Biochemist: This site on Fdx4, from Desulfobacterales, mixes exposed leucines, isoleucines and valines with acidic side chains, so a binder must cover greasy surface while accommodating charge. Our binder is a nanobody, and both chains are numbered sequentially, without antibody conventions.

The target is: MSYTIKDECIGCEVCKRLCPVDAIYGEKETVQKIDDALCIDCGACGKICPKGAIYDNFGVQCEIVKRSKWDRPRFNLSQCTACLSCVEICPVQCILIPDIETVEKDRLYPYLDDNKICIGCGFCELKCPVEAITMIS

The starting nanobody is: QVQLQESGGGLVQAGGSLRLSCAASGSTISNYRMGWYRQAPGKLRELVAAINSKGRTTYADSVKGRFTISRDNAKNTVYLQMNSLKAEDTAVYYCNAYRKADGLLNMYWGQGTQVTVSS

A model of the two together, with the target as the first chain:
């Protein structure tokens, strides 16, 4: 069961513009729909909807969260093995590898490039095999 | 799209040498940072060596002095020369290509080649 949009939707399309996988469709000012085959359950649409029209994959109505309060990853580099799983999984590609020339050590640790792009999905935290990533707001 | 194909793995005695190759197709890798990673059974994937588009290299501490990464952009290929091999070097070795340009991130992995070092 993916995220769903119900009749509270006014068709403002904010969620559509945000969706990292383009799973949301519909005409302006009509109830939008989520393609459950494309949805990755990142939850960004639920946090942005001003009408609370989006329900999560458990059927629970999502609550709007102010964009400045959305979670972002913090990296504990003492635990990190630089395996790149977090770079692979990020649906908005906001986690980067530094250039060799910009680091003084032989370690190329991932870092958050621009926290304005991050959608707070937490997939990097879940995918990290050593629990080196904590989502914080 | 870049496709990466590793070769040159195999079984070798401790103290021996192998040279891994990573042939790229689909696009030139001249603008890519290239890397070799490895994953042993029950262990996490780790960086072995990387080389950026300007030829600057870095190595994991465990392989410094024994391994050399190089690139041949004309052949669209990256190499890992592995000398003085140890049992601890036994792993699947993966080629990685990474580039961030103009807001676009491209990252590709090869399928891996097995290196087994016998004592």
């Amino acid at each position: 069961m993916s995220y769903t949009i119900k009749d509270e939707c006014i068709g403002c399309e904010v969620c559509k513009r945000l969706c990292p996988v383009d799973a949301i469709y519909g005409e302006k000012e009509t109830v939008q729909k989520i393609d459950d085959a494309l949805c990755i359950d990142c939850g960004a649409c639920g946090k942005i909807c001003p009408k609370g029209a989006i329900y999560d994959n458990f059927g629970v109505q999502c609550e709007i969260v102010k964009r400045s309060k959305w979670d972002r990853p913090r990296f504990n580099l003492s635990q990190c093995t630089a395996c790149l799983s977090c770079v692979e999984i990020c649906p908005v590609q906001c986690i980067l590898i530094p250039d060799i020339e910009t680091v003084e050590k032989d370690r190329l640790y991932p870092y958050l490039d621009d926290n304005k792009i991050c959608i707070g999905c937490g997939f990097c935290e879940l995918k990290c095999p050593v629990e080196a990533i904590t989502m914080i707001s | 799209q870049v496709q990466l194909q590793e070769s040159g793995g195999g079984l070798v005695q401790a103290g021996g040498s192998l040279r891994l190759s990573c042939a790229a197709s689909g696009s030139t890798i001249s603008n890519y940072r290239m890397g070799w990673y490895r994953q042993a059974p029950g262990k996490l994937r780790e960086l072995v060596a990387a080389i950026n588009s300007k030829g600057r290299t870095t190595y994991a501490d465990s392989v410094k002095g024994r391994f050399t990464i190089s690139r041949d952009n004309a052949k669209n290929t990256v190499y890992l020369q592995m000398n003085s091999l140890k049992a601890e070097d036994t792993a699947v070795y993966y080629c990685n290509a990474y580039r961030k340009a103009d807001g676009l991130l491209n990252m590709y992995w090869g399928q891996g080649t097995q290196v087994t070092v016998s004592s």

Structural biologist: None of these binders has been made or assayed; all structures and outcomes are computed. Swaps are in the nanobody, and the residues they contact are the target's. Each design is compared with the template, the best so far.

Biochemist: Take Y59L with K100T. Tyr59 in CDR2 grazes target Asp106, while Lys100 in CDR3 lies against Leu96 and forms a salt bridge with Asp113.

Structural biologist: Predicted binding is reduced. Leu59 makes no lasting contact, and Thr100 only brushes Leu96. Threonine's short, uncharged side chain may be responsible, though either swap could contribute.

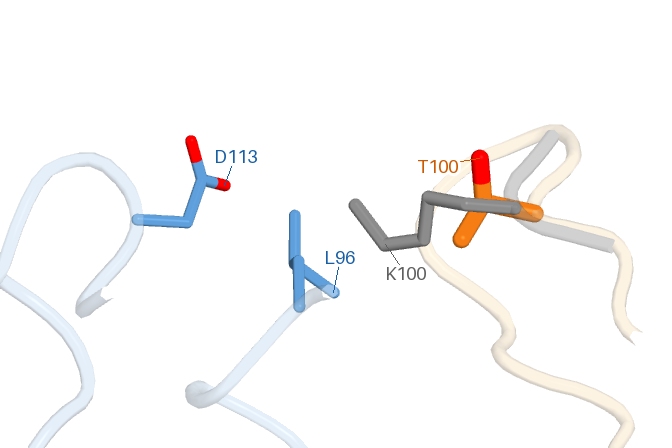
K100T beside target Leu96 and Asp113, with the old side chain gray, the new one orange and target residues blue. The close-ups each come from a single predicted structure, whose polar contacts are dashed; the text follows the consensus of the predictions, so the two can differ.

Biochemist: What about T58Y with Y98I? Thr58 in CDR2 rests on target Ile100 and Leu108 and hydrogen-bonds to the Asp106 backbone. Tyr98 in CDR3 lies against Ile97 and hydrogen-bonds to its backbone.

Structural biologist: The pair is predicted to be very harmful. No reliable binding arrangement emerges, so new contacts are unknown. Isoleucine cannot supply tyrosine's side-chain hydrogen bond, which is one possible cause.

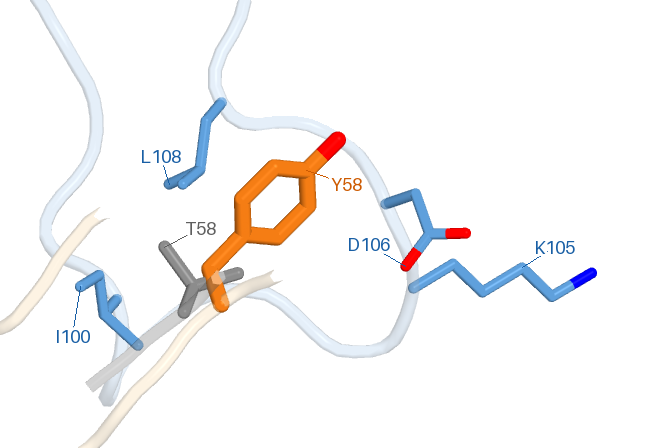
T58Y with target Ile100, Lys105, Asp106 and Leu108.

Biochemist: And R33G with A50I? Arg33 in CDR1 skims target Ile97 and Leu108; Ala50 in CDR2 skims Ile100 and Leu108.

Structural biologist: Predicted binding is greatly reduced, and the nanobody's placement becomes uncertain. Such light contacts explain little, though glycine might loosen CDR1 or isoleucine might crowd the interface.

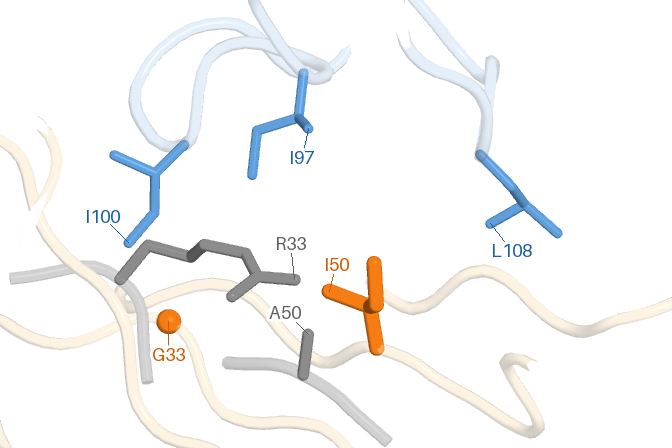
A50I and R33G with target Ile97, Ile100 and Leu108.

Biochemist: Suppose T58Y comes with L104R. Thr58 has those contacts with target Ile100, Asp106 and Leu108, and Leu104 in CDR3 hardly reaches Gln93.

Structural biologist: Predicted binding is improved, and this becomes the template. Tyr58 keeps threonine's contacts and adds packing against target Arg107, while Arg104 still just grazes Gln93. The ring's broader surface plausibly helps, but neither swap is isolated. It also casts suspicion on Y98I in the earlier pairing.

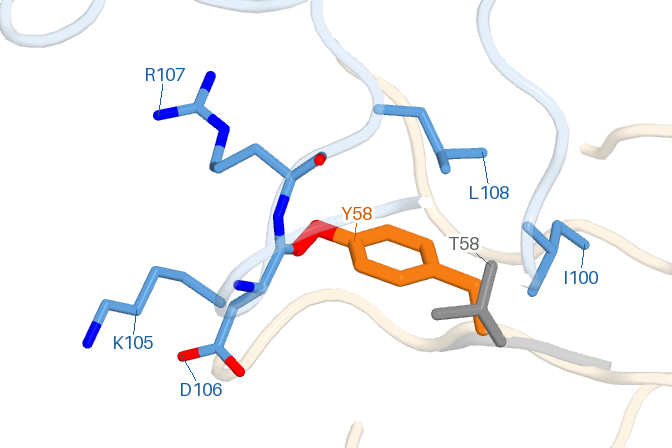
T58Y with target Ile100, Lys105, Asp106, Arg107 and Leu108.

Biochemist: How do Y98L and R104I fare? Tyr98 holds target Ile97 by packing and a hydrogen bond; Arg104 skims Gln93.

Structural biologist: They are predicted to be very harmful, leaving no dependable model of the complex. Leucine keeps the greasiness but lacks the ring and hydroxyl, so I suspect position 98 more than the lightly engaged 104.

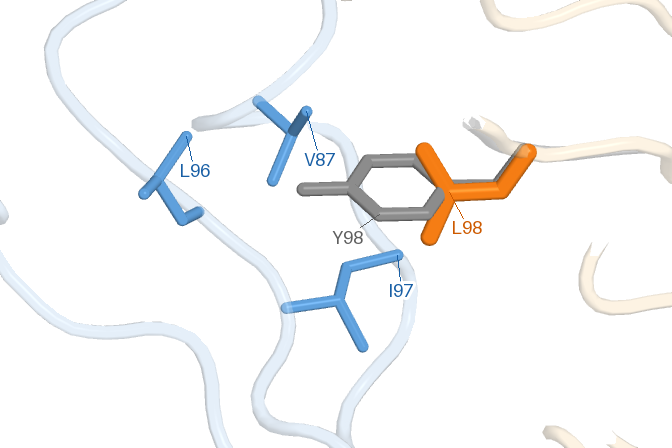
Y98L overlaid on the template's pose, with target Val87, Leu96 and Ile97.

Biochemist: Next is Y58N with N96S. Tyr58 covers target Ile100, Arg107 and Leu108 and bonds to the Asp106 backbone. The nanobody's Asn96, in CDR3, brushes Leu84.

Structural biologist: Predicted binding is sharply reduced. Asn58 retains only Ile100 and Leu108, and Ser96 has no stable contact. The lost interactions at 58 could matter, but so could a change in how residue 96 supports CDR3.

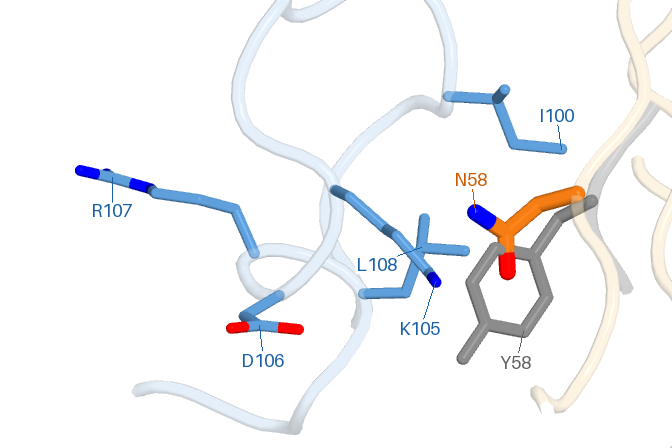
Y58N with target Ile100, Lys105, Asp106, Arg107 and Leu108.

Biochemist: What of T57I with R104Q? Thr57 in CDR2 grazes target Ile100, as Arg104 does Gln93.

Structural biologist: Predicted binding is essentially unchanged, so the template stays. Both replacements make the same faint contacts, suggesting that neither threonine's hydroxyl nor arginine's charge is essential here.

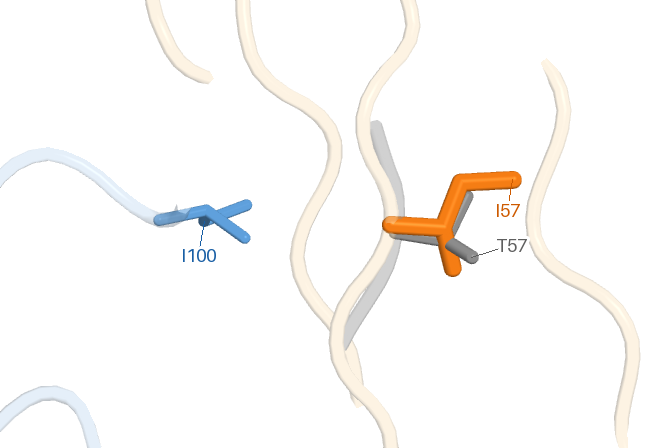
T57I beside target Ile100.

Biochemist: And A50P with R104K? Ala50 lightly touches target Ile100 and Leu108, and Arg104 lightly touches Gln93.

Structural biologist: These are predicted to be harmless, without a clear gain. Pro50 settles against Ile100, Lys104 skims Gln93, and the nanobody's framework Leu47 picks up target Ala82. Proline's compact ring apparently fits, but extra contact need not bring a benefit.

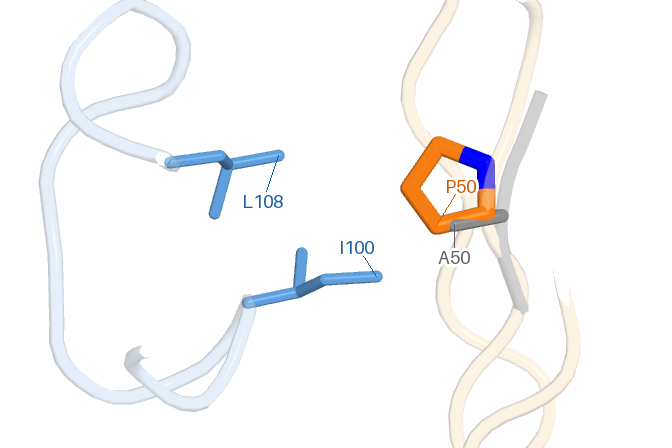
A50P with target Ile100 and Leu108.

Biochemist: Consider Y98R with M107W. Tyr98 engages target Ile97, and Met107 in CDR3 lies across Leu84, Val87 and Glu88.

Structural biologist: Predicted binding is greatly reduced, with no trustworthy pose. Arginine would bring charge to a greasy patch, and rigid tryptophan may not fit where flexible methionine does. Either could be responsible.

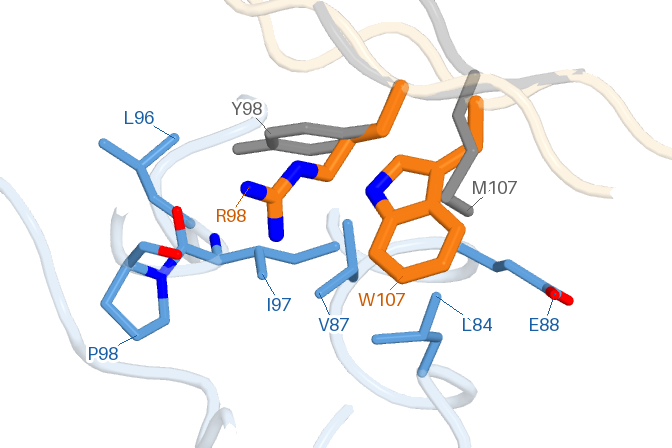
M107W and Y98R overlaid on the template's pose, with target Leu84, Val87, Glu88, Leu96, Ile97 and Pro98.

Biochemist: What happens with A50V and Y98M? Ala50 is just within reach of target Ile100 and Leu108; Tyr98 packs and hydrogen-bonds at Ile97.

Structural biologist: The combination is predicted to be harmful. Val50 presses on Ile100 and Leu108, Met98 contacts Leu84 and Ile97, and nanobody Leu47 gains Ala82. However, the hydrogen bond to Ile97 disappears, as does nanobody Lys100's salt bridge to Asp113. Added packing seemingly cannot repay those polar losses.

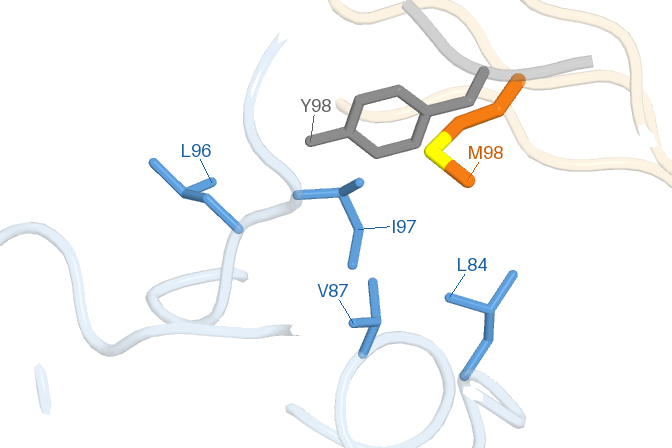
Y98M with target Leu84, Val87, Leu96 and Ile97.

Biochemist: Now Y58D with L105H. Tyr58 spans target Ile100, Asp106, Arg107 and Leu108. Leu105 in CDR3 nestles against Val87, Gln93 and Leu96, with a backbone hydrogen bond to Gln93.

Structural biologist: Predicted binding is severely reduced. Asp58 touches only Arg107, while His105 keeps Gln93 and Leu96 but loses Val87 and the hydrogen bond. Both replacements are more polar, and uncovering greasy surface at both spots is a likely cost.

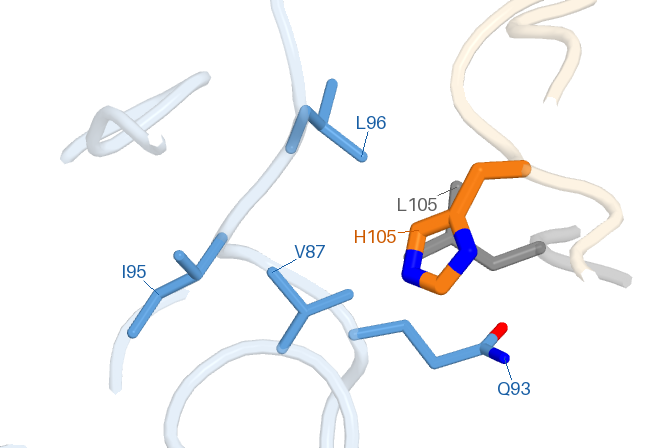
L105H with target Val87, Gln93, Ile95 and Leu96.

Biochemist: How about R56Y with R104L? In this template, Arg56 in CDR2 leans on target Ile100, and Arg104 grazes Gln93.

Structural biologist: Predicted binding is reduced. Tyr56 contacts Ile100 and Glu101, and Leu104 remains peripheral, so the contacts offer no clear cause. Removing both positive charges near an acidic surface might contribute.

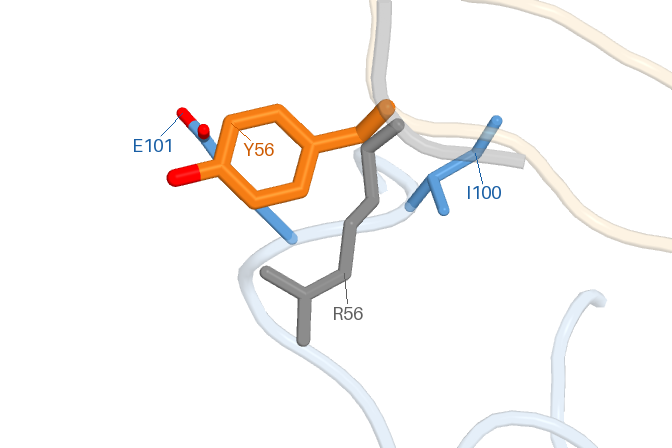
R56Y with target Ile100 and Glu101.

Biochemist: And R33P with Y58W? Arg33 now rests on target Ile97, while Tyr58 covers Ile100, Arg107 and Leu108 and bonds to Asp106.

Structural biologist: This design is predicted to be harmful. Pro33 loses steady contact, and Trp58 keeps only Ile100 and Leu108, although nanobody Leu47 gains Ala82. The larger ring may fit less well, or proline may disturb CDR1.

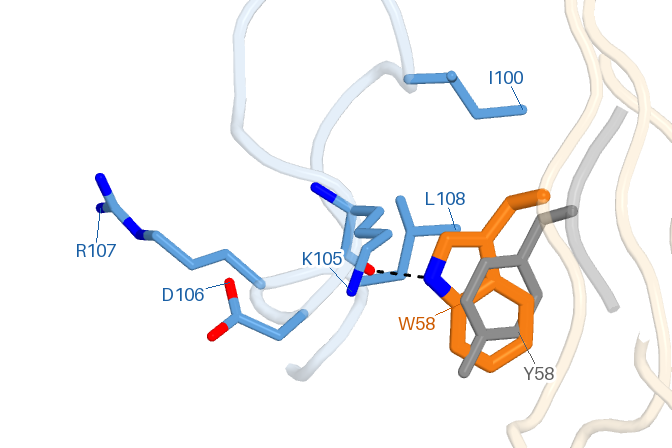
Y58W with target Ile100, Lys105, Asp106, Arg107 and Leu108.

Biochemist: What do R56N and Y98D do? Arg56 lies on target Ile100, and Tyr98 grips Ile97.

Structural biologist: Predicted binding is greatly reduced. Asn56 hydrogen-bonds to Glu101 and nanobody Leu47 gains Ala82, but Asp98 scarcely reaches Ile97, and nanobody Leu105 stops packing against Gln93. A short carboxylate seems poorly suited to replacing a ring on greasy surface.

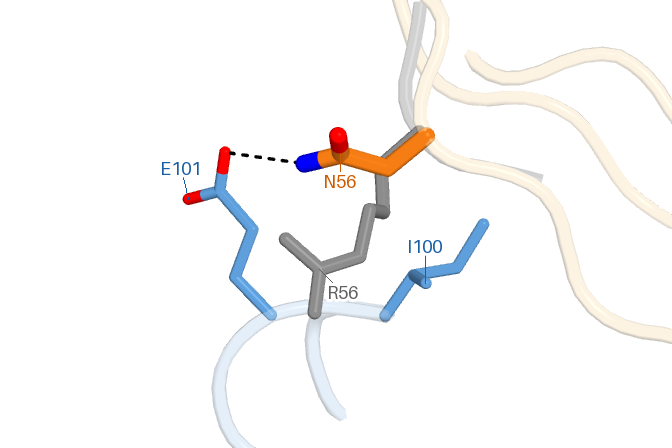
R56N with target Ile100 and Glu101.

Biochemist: Take I51V with Y58N. Ile51 in CDR2 skims target Ile100, and Tyr58 has its contacts with Ile100, Asp106, Arg107 and Leu108.

Structural biologist: Predicted binding is about unchanged. Val51 still skims Ile100, and Asn58 again keeps only Ile100 and Leu108. Tyrosine's additional contacts therefore look dispensable here. That points toward N96S in the earlier asparagine design, unless Val51 compensates.

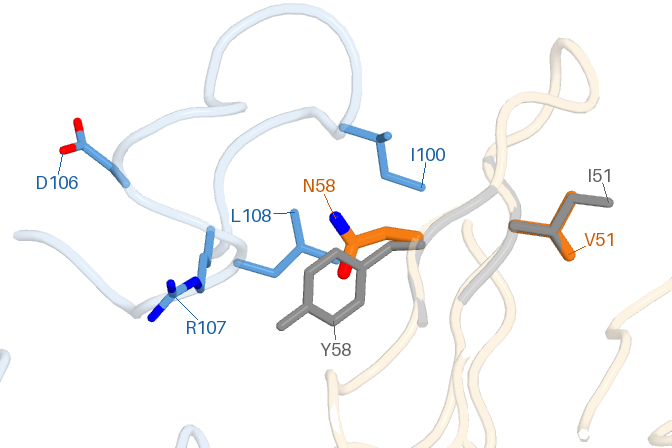
Y58N and I51V with target Ile100, Asp106, Arg107 and Leu108.

Biochemist: And Y58L with Y98S? These replace the tyrosines lying on target Ile100 and Leu108, and on Ile97, respectively.

Structural biologist: They are predicted to be very harmful, and no convincing pose forms. Serine has a hydroxyl but lacks tyrosine's reach and surface. Since position 58 can tolerate asparagine, Y98S is the likelier cause.

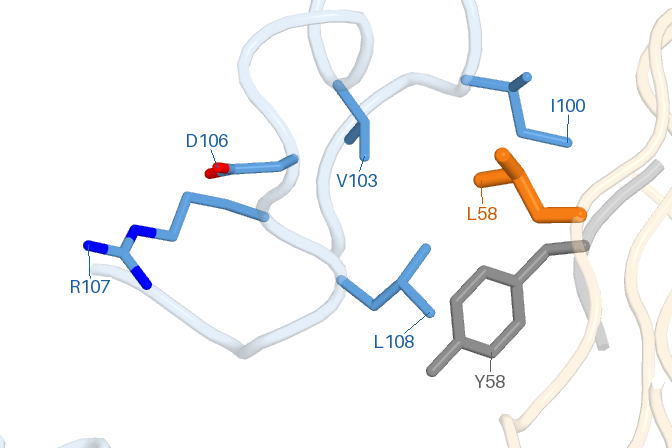
Y58L with target Ile100, Val103, Asp106, Arg107 and Leu108.

Biochemist: What if R56Y accompanies Y58D? Arg56 contacts target Ile100, which Tyr58 covers along with Arg107 and Leu108 while bonding to Asp106.

Structural biologist: The pair is predicted to be harmless, and the template stays. Tyr56 meets Ile100 and Glu101. Asp58 loses the hydrogen bond but retains the packing and forms a salt bridge with target Arg107, which may compensate. This shifts suspicion toward L105H and R104L, these swaps' earlier partners, though context could matter.

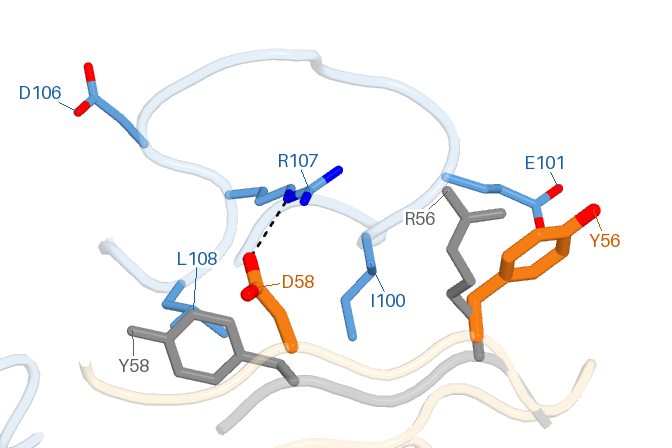
Y58D and R56Y with target Ile100, Glu101, Asp106, Arg107 and Leu108.

Biochemist: How about K100Y with L105Y? Lys100 lies on target Leu96 and pairs with Asp113. Leu105 contacts Val87, Gln93 and Leu96, and its backbone bonds to Gln93.

Structural biologist: Predicted binding is improved, giving a new template. Tyr100 keeps Leu96 but gives up the salt bridge. Tyr105 preserves leucine's contacts and adds a hydrogen bond to the Val87 backbone. Nanobody Leu47 gains Ala82, and Gly103's backbone bonds to target Lys116. Rings that cover greasy surface while offering a hydroxyl plausibly suit this patch, though the credit cannot be divided.

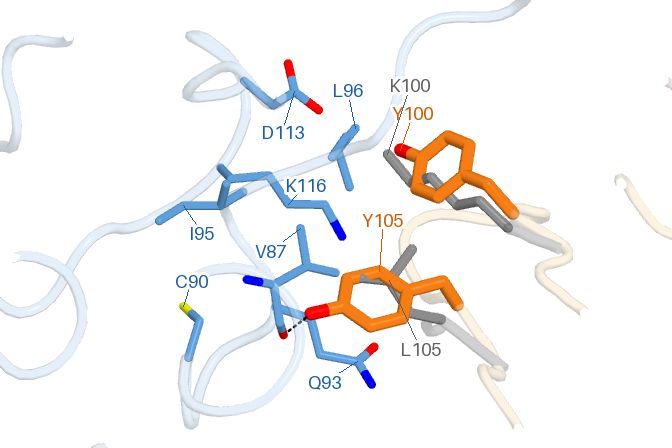
L105Y and K100Y with target Val87, Cys90, Gln93, Ile95, Leu96, Asp113 and Lys116.

Biochemist: Which design is best overall?

Structural biologist: That one, carrying T58Y, K100Y, L104R and L105Y. Its interface is confidently modelled, and predicted binding is improved over the start.

Its sequence is: QVQLQESGGGLVQAGGSLRLSCAASGSTISNYRMGWYRQAPGKLRELVAAINSKGRTYYADSVKGRFTISRDNAKNTVYLQMNSLKAEDTAVYYCNAYRYADGRYNMYWGQGTQVTVSS

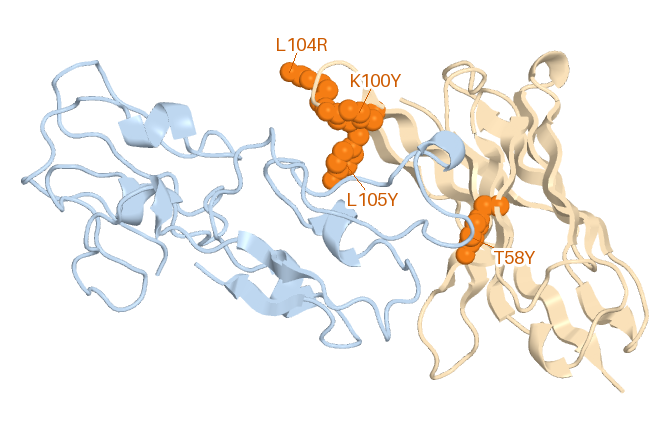
The whole final complex, with the target pale blue, the nanobody pale orange and side chains differing from the start as orange spheres.

Biochemist: So what does this target want?

Structural biologist: The predictions favor hydrophobic cover with well-placed hydrogen bonds. Keep the nanobody's Tyr98 against target Ile97: every design replacing it fares worse, although each includes another swap. Tyrosines at 100 and 105 together suit the target's Val87, Gln93 and Leu96, and the Asp113 salt bridge is expendable in that setting. Position 58 should cover target Ile100 and Leu108; tyrosine is favored, with asparagine or aspartate tolerated in some pairings. Position 104 accepts arginine, lysine or glutamine.

The framework contributes too, though no swaps probe these contacts. Nanobody Tyr37 and Trp109 cover target Leu84, Leu44 covers Pro129 and Val130, and Leu47 covers Ala82 and Leu108. Nanobody Arg45, Lys64 and CDR2's Lys54 pair with target Glu88, Asp106 and Glu101, respectively, while nanobody Asp61 sits near the like-charged Asp106.

The predictions argue against trading Tyr98 for aliphatic, small or charged residues, and suggest caution with changes to the nanobody's Arg33, Asn96 and Met107, or with side chains at 105 that leave target Val87 uncovered.